# Fitting a nanobody to a carrier domain

How can a protein cover an oily patch that has charged residues along its rim? That is the problem posed by this site on a carrier domain-containing protein from Roseobacteraceae. Its helices display methionine, leucine and phenylalanine, while nearby aspartates need either water or hydrogen-bond partners. All structures and binding outcomes here are computed predictions, not measurements.

Target sequence: MADDVRDKVILIVQDTLRAESGRDDLLVAPEDSMDTVPEWDSLNFMRVFLSINEAFEITPDFDDAIHYTSVAKLTDFLREQVT

Starting nanobody: QVQLQESGGGLVQAGGSLRLSCAASGNTFGIVLMGWYRQAPGKERELVASIFFFGITKYADSVKGRFTISRDNAKNTVYLQMNSLKPEDTAVYYCAALRLVPLSGPPPSWELTLYWGQGTQVTVSS

Predicted complex (target, then binder):
């Protein structure tokens, strides 16, 4: 059940949100999204977007941005890209 | 809620240049991505170039090296510098913006909304 893509997504989102909020105890779960984590706001969406794209070396377009709003959607999208 | 106004289109000879502008007004907080699409007669609308809030850009292969997208953060405006224009670049060019909007309600949520300009005609004569 280890999921390297999902684990990287969680780590990137969690680290981004911790850095911006100053909360080093913040946790992000596989079911989390902008709708469930208050610190995951529009500015942090943009920071997560940047960090994910750098880590996975992708440049998504308008149609792809919707996937960056949740751990699950982003994980599914990135699995398609690395295949 | 967001209005996009394109300008700078027109008629130009092959090999020439044009600079398109797209100014966003209204409720512009939360715009995360802006860009340009184009549609020639009888063809599907296609992405030309896009620019993300932090400056990451993407270009269609057909325009790489000839077109440059840029953003003026103070004016909520994106530009498309089009050089070495070809008759194949003839199209209506549309500005697009993607805005991330908080929605109040039980439960609170976020929505991505795509906005379009009215389009500006670019015609490249041979």
């Amino acid at each position: 059940m280890a999921d390297d893509v999902r684990d990287k997504v969680i780590l990137i989102v969690q680290d981004t949100l911790r850095a911006e909020s100053g909360r080093d105890d913040l946790l992000v779960a596989p079911e989390d999204s902008m709708d469930t984590v208050p610190e995951w706001d529009s500015l942090n969406f943009m920071r997560v977007f940047l960090s994910i794209n750098e880590a996975f070396e992708i440049t998504p377009d308008f149609d792809d941005a919707i996937h960056y709003t949740s751990v699950a959607k982003l994980t599914d999208f990135l699995r398609e890209q690395v295949t | 809620q967001v209005q996009l106004q394109e300008s700078g289109g027109g008629l130009v000879q092959a090999g020439g240049s044009l600079r398109l502008s797209c100014a966003a007004s209204g409720n512009t907080f939360g715009i995360v991505l802006m860009g340009w699409y184009r549609q020639a007669p009888g063809k599907e609308r296609e992405l030309v170039a896009s620019i993300f809030f932090f400056g990451i850009t993407k270009y269609a292969d057909s325009v790489k090296g000839r077109f440059t997208i840029s953003r003026d953060n103070a004016k909520n405006t994106v530009y498309l510098q089009m050089n070495s224009l070809k008759p194949e670049d003839t199209a209506v060019y549309y500005c697009a913006a993607l805005r991330l909007v908080p929605l109040s309600g039980p439960p609170p949520s976020w929505e991505l909304t795509l906005y379009w300009g009215q389009g500006t005609q670019v015609t490249v004569s041979s």

Numbering runs sequentially along each chain and follows no antibody scheme. The nanobody meets the target through its three variable loops, CDR1, CDR2 and CDR3, and part of its framework. Each trial makes one or more swaps in the current lead, initially the starting nanobody.

## Trp110Leu

Should we expect Trp110Leu to leave binding intact, or change it?

Prediction: Change it, much for the worse. In CDR3, Trp110 rests against target Met34, Asp41 and Ser42, hydrogen-bonds to the Met34 backbone, and bonds through its own backbone to target Asp35. The variant cannot be placed reliably on the target, perhaps because leucine lacks the broad indole ring and its NH donor.

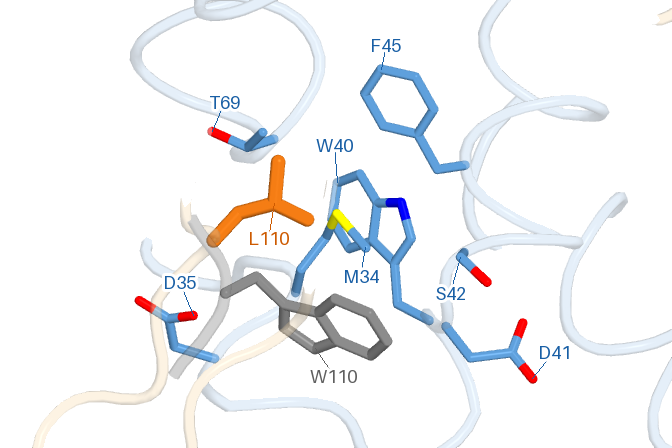
Trp110Leu laid onto the earlier pose near target Met34, Asp41 and Ser42, with the old side chain gray, the new one orange and target residues blue. Throughout, dashed lines are the polar contacts of just the one model drawn; the text counts only contacts that most of the models share.

## Lys58Met

How does Lys58Met change affinity for the target?

Prediction: It probably raises it. Lys58 in CDR2 has no stable contact, whereas methionine reaches target Leu50 and Pro60. An uncharged, flexible chain plausibly suits these nonpolar neighbors better. This variant becomes the current lead.

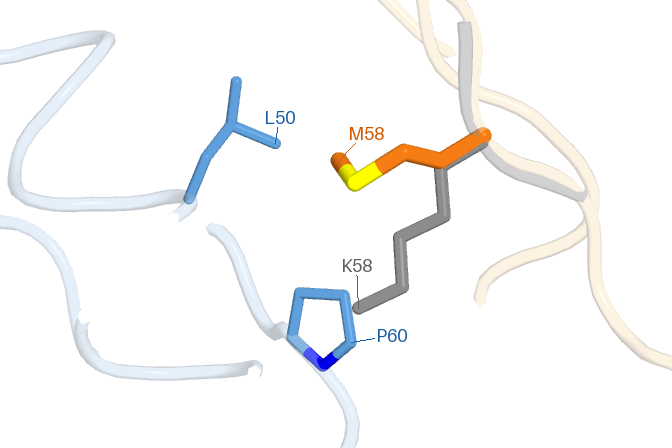
Lys58Met near target Leu50 and Pro60, with the old binder laid onto the new pose.

## Leu114Tyr

After Leu114Tyr, does binding go down, go up or stay level?

Prediction: It goes down sharply. Like leucine, tyrosine at this CDR3 position touches target Phe62 and Asp63, and it adds a hydrogen bond to the Phe62 backbone. However, binder Leu112 loses target Phe45, suggesting that the ring disturbs neighboring packing by more than the bond repays.

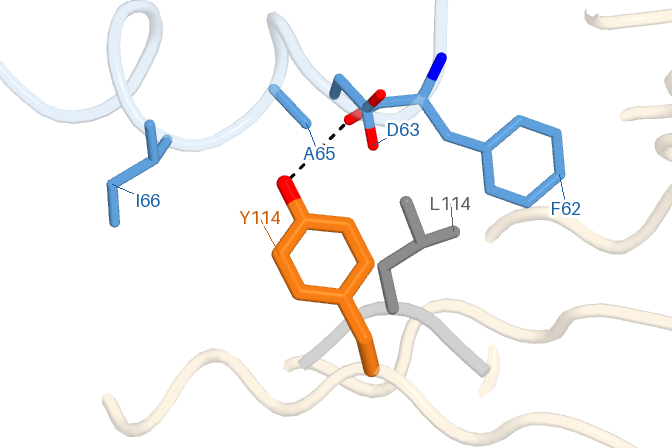
Leu114Tyr beside target Phe62 and Asp63.

## Val32Tyr, Leu98Trp and Leu112Phe

Which word fits binding with Val32Tyr, Leu98Trp and Leu112Phe: stronger or weaker?

Prediction: Weaker, by far. In the current lead, Val32 in CDR1 meets target Phe45 and Met46, while Leu98 and Leu112 in CDR3 together cover target Phe45, Ala65 and Ile66. No dependable pose emerges with the aromatic replacements. Crowding is plausible, but no single swap can be blamed.

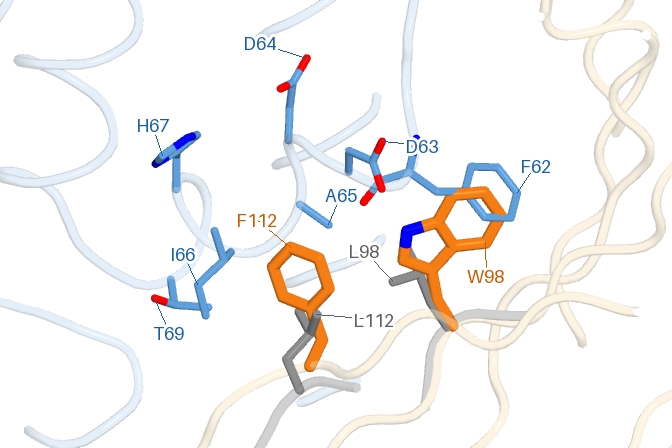
Leu112Phe and Leu98Trp laid onto the earlier pose near target Phe62, Ala65 and Ile66.

## Leu33Tyr, Phe52Met and Ala96Phe

Do Leu33Tyr, Phe52Met and Ala96Phe make the nanobody less effective at binding, or more?

Prediction: Far less effective. Leu33 in CDR1 and Ala96 in CDR3 both adjoin target Phe62, and Phe52 in CDR2 covers target Met46, Phe49 and Leu50. The variant's placement is uncertain. The added rings may leave Phe62 too little room, though the swaps' effects cannot be separated.

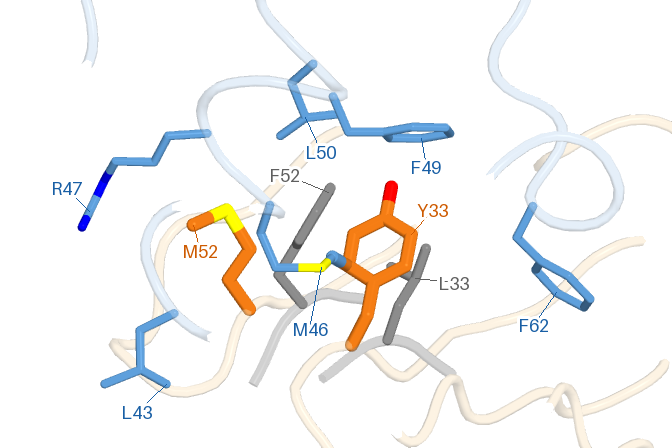
Phe52Met and Leu33Tyr with target Met46, Phe49, Leu50 and Phe62.

## Val32Met

Should Val32Met leave binding as it is, or alter it?

Prediction: Alter it, for the worse. Methionine keeps valine's contact with target Met46 but trades target Phe45 for Ser42, and binder Ile56 loses target Leu50. Compact, branched valine seems to fit this nonpolar spot better than a longer chain.

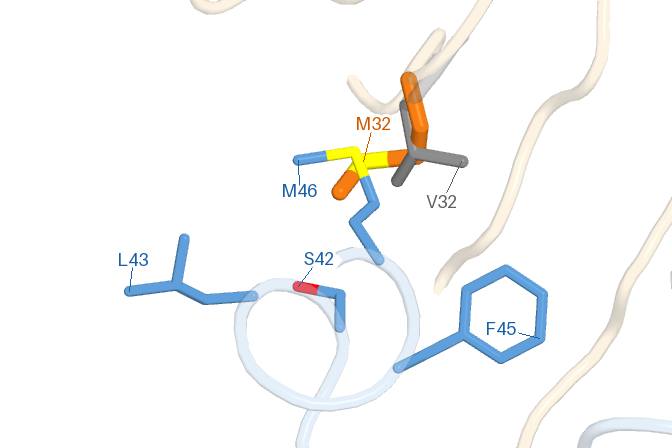
Val32Met near target Ser42, Phe45 and Met46.

## Leu98Ser

What does Leu98Ser do to affinity?

Prediction: It probably lowers it greatly. Leucine lies against target Ala65, while serine only grazes target Phe62. Despite gains elsewhere, binder Tyr37 loses its hydrogen bond to target Asp61, and binder Met58 and Leu112 lose target Pro60 and Phe45, respectively. Leucine's bulk may therefore support the wider interface.

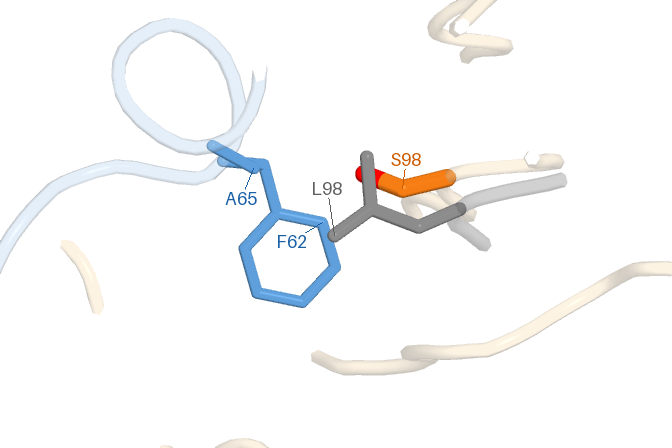
Leu98Ser beside target Phe62 and Ala65.

## Leu112Ser

Once Leu112Ser is made, does binding fall, rise or hold?

Prediction: It falls steeply. Leucine spans target Phe45, Ala65 and Ile66, but serine scarcely reaches Ile66, and binder Leu98 also loses target Ala65. A short polar side chain probably leaves this oily surface poorly covered.

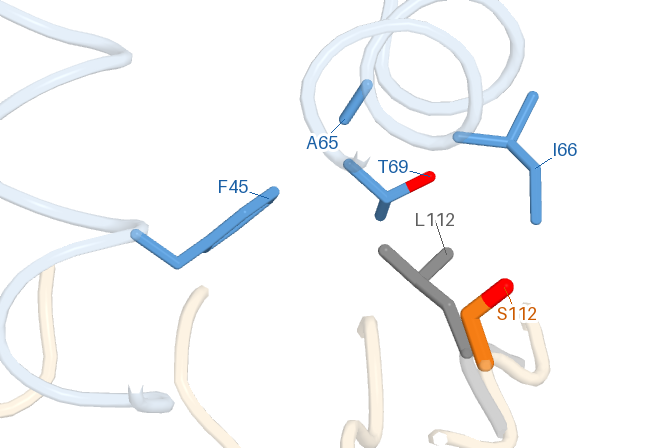
Leu112Ser with target Phe45, Ala65 and Ile66.

## Phe52Leu, Phe54Ile and Ser109Arg

Pick the word for binding after Phe52Leu, Phe54Ile and Ser109Arg: stronger or weaker?

Prediction: Stronger. Both CDR2 positions keep target Met46, although position 52 gives up target Phe49 and Leu50, and position 54 gives up target Leu43. In CDR3, Arg109 only brushes target Asp35, as serine does. Binder Leu33 gains target Phe49, while contacts with target Pro60 and Ala65 recede. These changes do not readily explain the gain or single out a swap. All three enter the current lead.

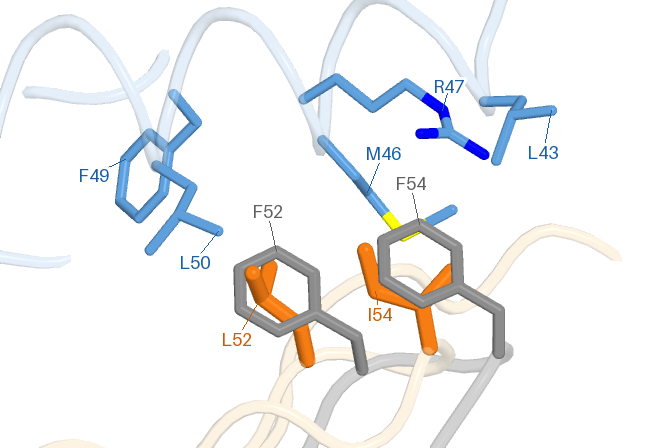
Phe52Leu and Phe54Ile near target Leu43, Met46, Phe49 and Leu50.

## Leu33Ala

Does Leu33Ala render the nanobody less effective at binding, or more?

Prediction: Less effective. Leu33 bridges target Phe49 and Phe62, whereas alanine reaches only Phe62. Binder Leu47 also loses Phe62, and binder Leu52 and Phe53 lose target Met46. Regained contacts with target Pro60 and Ala65 apparently fail to compensate.

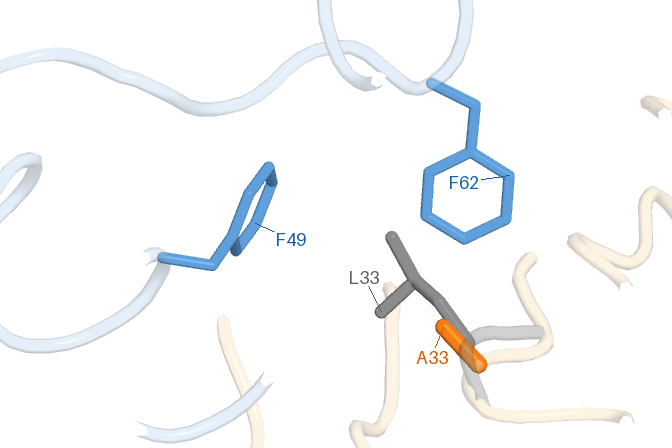
Leu33Ala with target Phe49 and Phe62.

## Ile56Ala

Would you expect Ile56Ala to leave binding intact, or change it?

Prediction: Change it, for the better. Both isoleucine and alanine at this CDR2 position touch target Leu50, so the contacts leave the gain unexplained. A methyl group may simply be easier to accommodate. Ala56 joins the current lead.

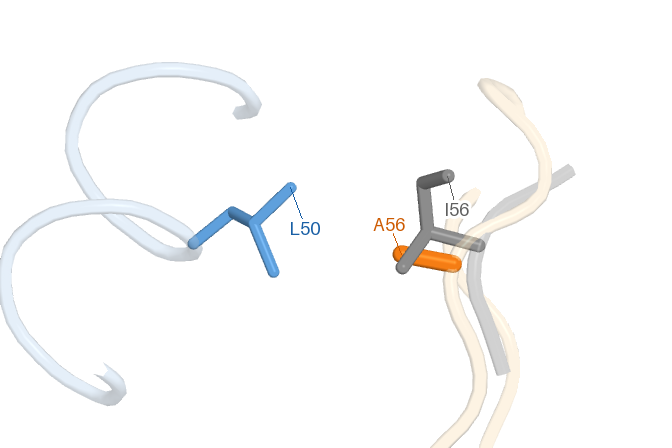
Ile56Ala beside target Leu50.

## Leu100Met, Trp110Ser and Leu114Val

How do Leu100Met, Trp110Ser and Leu114Val change affinity?

Prediction: They probably lower it. In CDR3, Met100 retains target Met34, Ser42 and Phe45, and Val114 retains target Phe62. Ser110 loses tryptophan's packing and hydrogen bonds, merely skimming target Met34 and Asp35. That loss could contribute, but this trial does not isolate it.

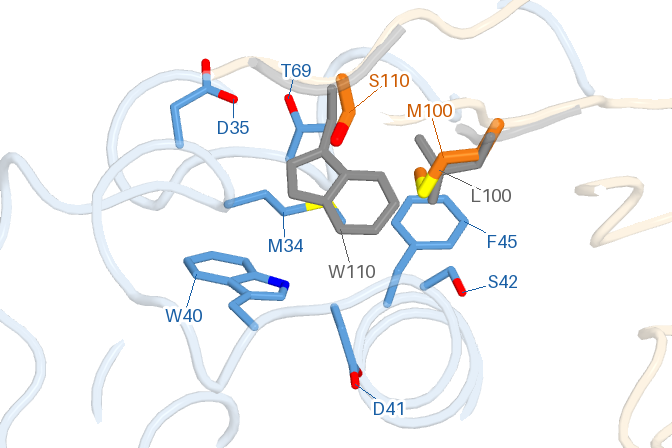
Leu100Met and Trp110Ser near target Met34, Asp35, Ser42 and Phe45.

## Leu33Gly, Leu52Asn and Met58Asn

After Leu33Gly, Leu52Asn and Met58Asn, does binding go down, go up or stay level?

Prediction: It goes far down. In the current lead, all three positions now touch target Phe49, and none does after the swaps. Asn52 keeps target Met46, while Gly33 and Asn58 hardly reach target Phe62 and Thr59, respectively. Together, the swaps probably strip nonpolar cover from the target's rings.

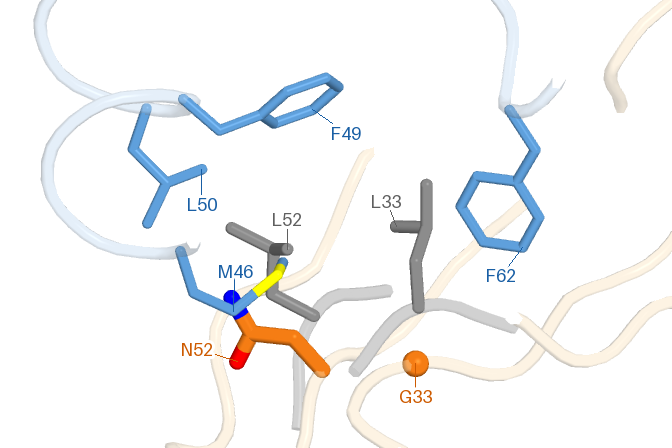
Leu52Asn and Leu33Gly with target Met46, Phe49 and Phe62.

## Leu33Ser

Which describes binding with Leu33Ser: stronger or weaker?

Prediction: Much weaker. Serine keeps target Phe62 but loses target Phe49, and framework Leu47 of the binder also parts from Phe62. Besides being short, serine puts a hydroxyl among aromatic rings, where shedding its water is likely costly.

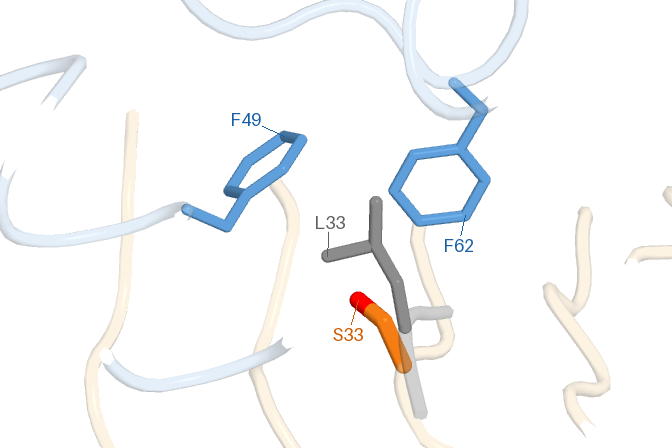
Leu33Ser near target Phe49 and Phe62.

## Leu33Arg

Does Leu33Arg make the nanobody a less effective binder, or a more effective one?

Prediction: Far less effective. The variant has no trustworthy pose, so its contacts are unknown. Arginine offers length, but its charged tip is probably ill suited to leucine's place between target Phe49 and Phe62.

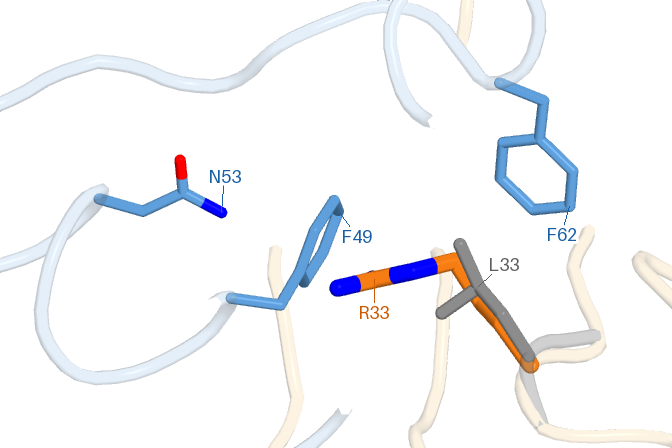
Leu33Arg laid onto the earlier pose near target Phe49, Asn53 and Phe62.

## Leu33Ala alongside Ala56

With Ala56 now in the binder, should Leu33Ala leave binding intact, or change it?

Prediction: Change it, again for the worse. Alanine keeps target Phe62 and misses Phe49, and binder Leu47 again loses Phe62. New contacts with target Ala65 and Asp63 seem insufficient. The same result in two backgrounds suggests that leucine's reach matters.

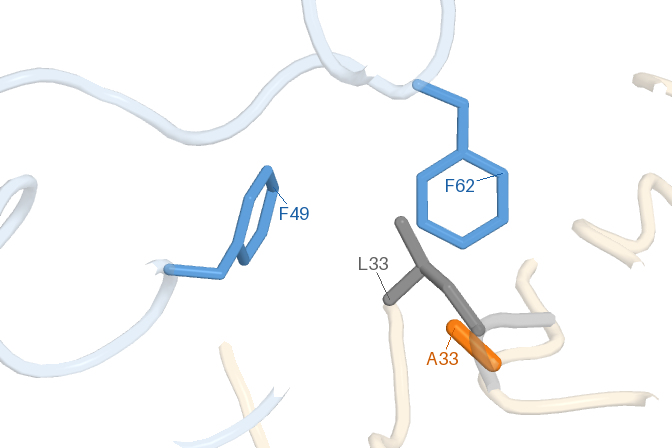
Leu33Ala beside target Phe49 and Phe62.

## Ser50Val, Ala97Ile and Leu98Met

What happens to affinity with Ser50Val, Ala97Ile and Leu98Met?

Prediction: It probably drops a long way. Position 50 in CDR2 still meets target Phe62, and position 97 in CDR3 still only grazes it. Met98 keeps Phe62 and adds target Phe45 and Ala65, exactly the partners that binder Leu112 loses. Binder Leu47 loses Phe62 too. The new side chains may collectively displace useful neighbors.

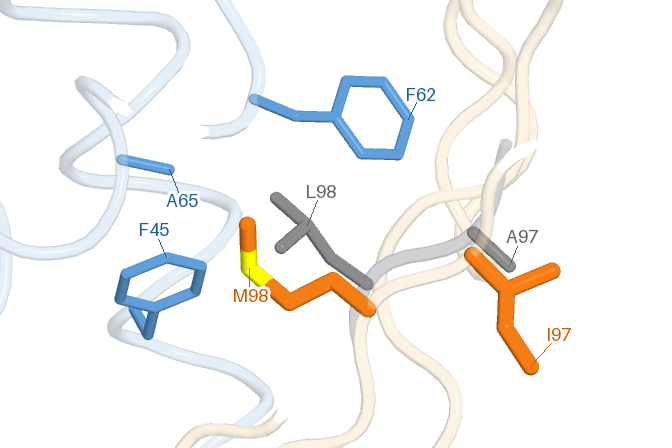
Leu98Met and Ala97Ile with target Phe45, Phe62 and Ala65.

## Leu114Phe

Following Leu114Phe, does binding fall, rise or hold steady?

Prediction: It falls. Phenylalanine keeps target Phe62 and adds Asp63, but binder Leu112 loses target Phe45, just as with tyrosine. The shared loss suggests that an aromatic ring here unsettles CDR3 packing, with or without a hydroxyl.

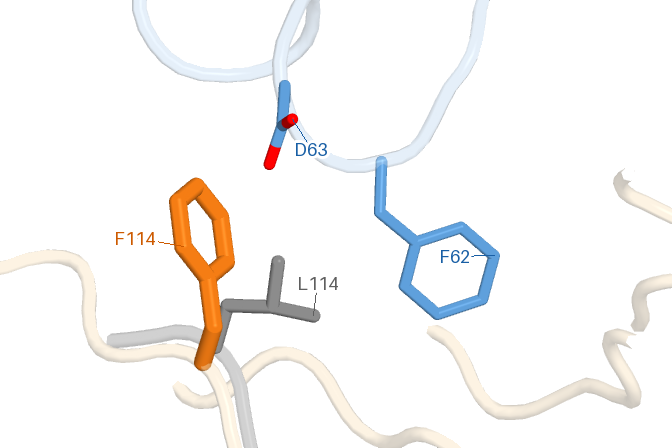
Leu114Phe beside target Phe62 and Asp63.

## Trp110Ile

Pick the word for binding after Trp110Ile: stronger or weaker?

Prediction: Weaker. Isoleucine still touches target Met34, and its backbone still bonds to target Asp35. It loses target Asp41 and Ser42, along with the hydrogen bond to the Met34 backbone. As with leucine, nonpolar character alone seems unable to replace the indole.

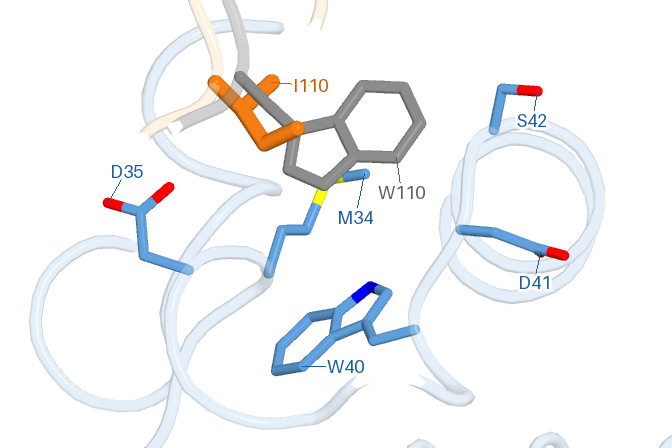
Trp110Ile near target Met34, Asp35, Asp41 and Ser42.

## What this target wants

The best design carries Phe52Leu, Phe54Ile, Ile56Ala, Lys58Met and Ser109Arg. It is predicted to bind far better than the starting nanobody, with a confidently modelled interface.

Final sequence: QVQLQESGGGLVQAGGSLRLSCAASGNTFGIVLMGWYRQAPGKERELVASILFIGATMYADSVKGRFTISRDNAKNTVYLQMNSLKPEDTAVYYCAALRLVPLSGPPPRWELTLYWGQGTQVTVSS

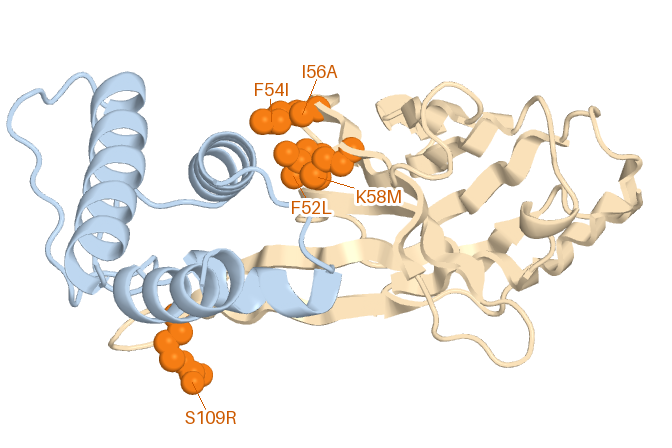
The whole final complex, with the target pale blue, the binder pale orange and side chains that differ from the start as orange spheres.

The predictions favor moderately sized nonpolar side chains around the target's phenylalanines. Binder Leu33 bridges target Phe49 and Phe62, and binder Tyr37, Leu47, Ser50, Ala96, Leu98 and Leu114 also surround Phe62. Binder Val32, Leu100 and Leu112 cover target Phe45. At the rim, binder Tyr37 hydrogen-bonds to target Asp61, and tryptophan is favored at position 110, where it combines broad packing with a bond to the target backbone.

In CDR2, the predictions favor methionine at 58 and alanine at 56. Leu52 and Ile54, both against target Met46, are supported only as a set with Arg109 in CDR3.

They disfavor small, polar or charged residues at binder position 33, serine at 98 or 112, methionine at 32, aromatic rings at 114, and several bulky additions at once. Above all, they favor side chains that cover the oily surface while letting their neighbors keep their own contacts.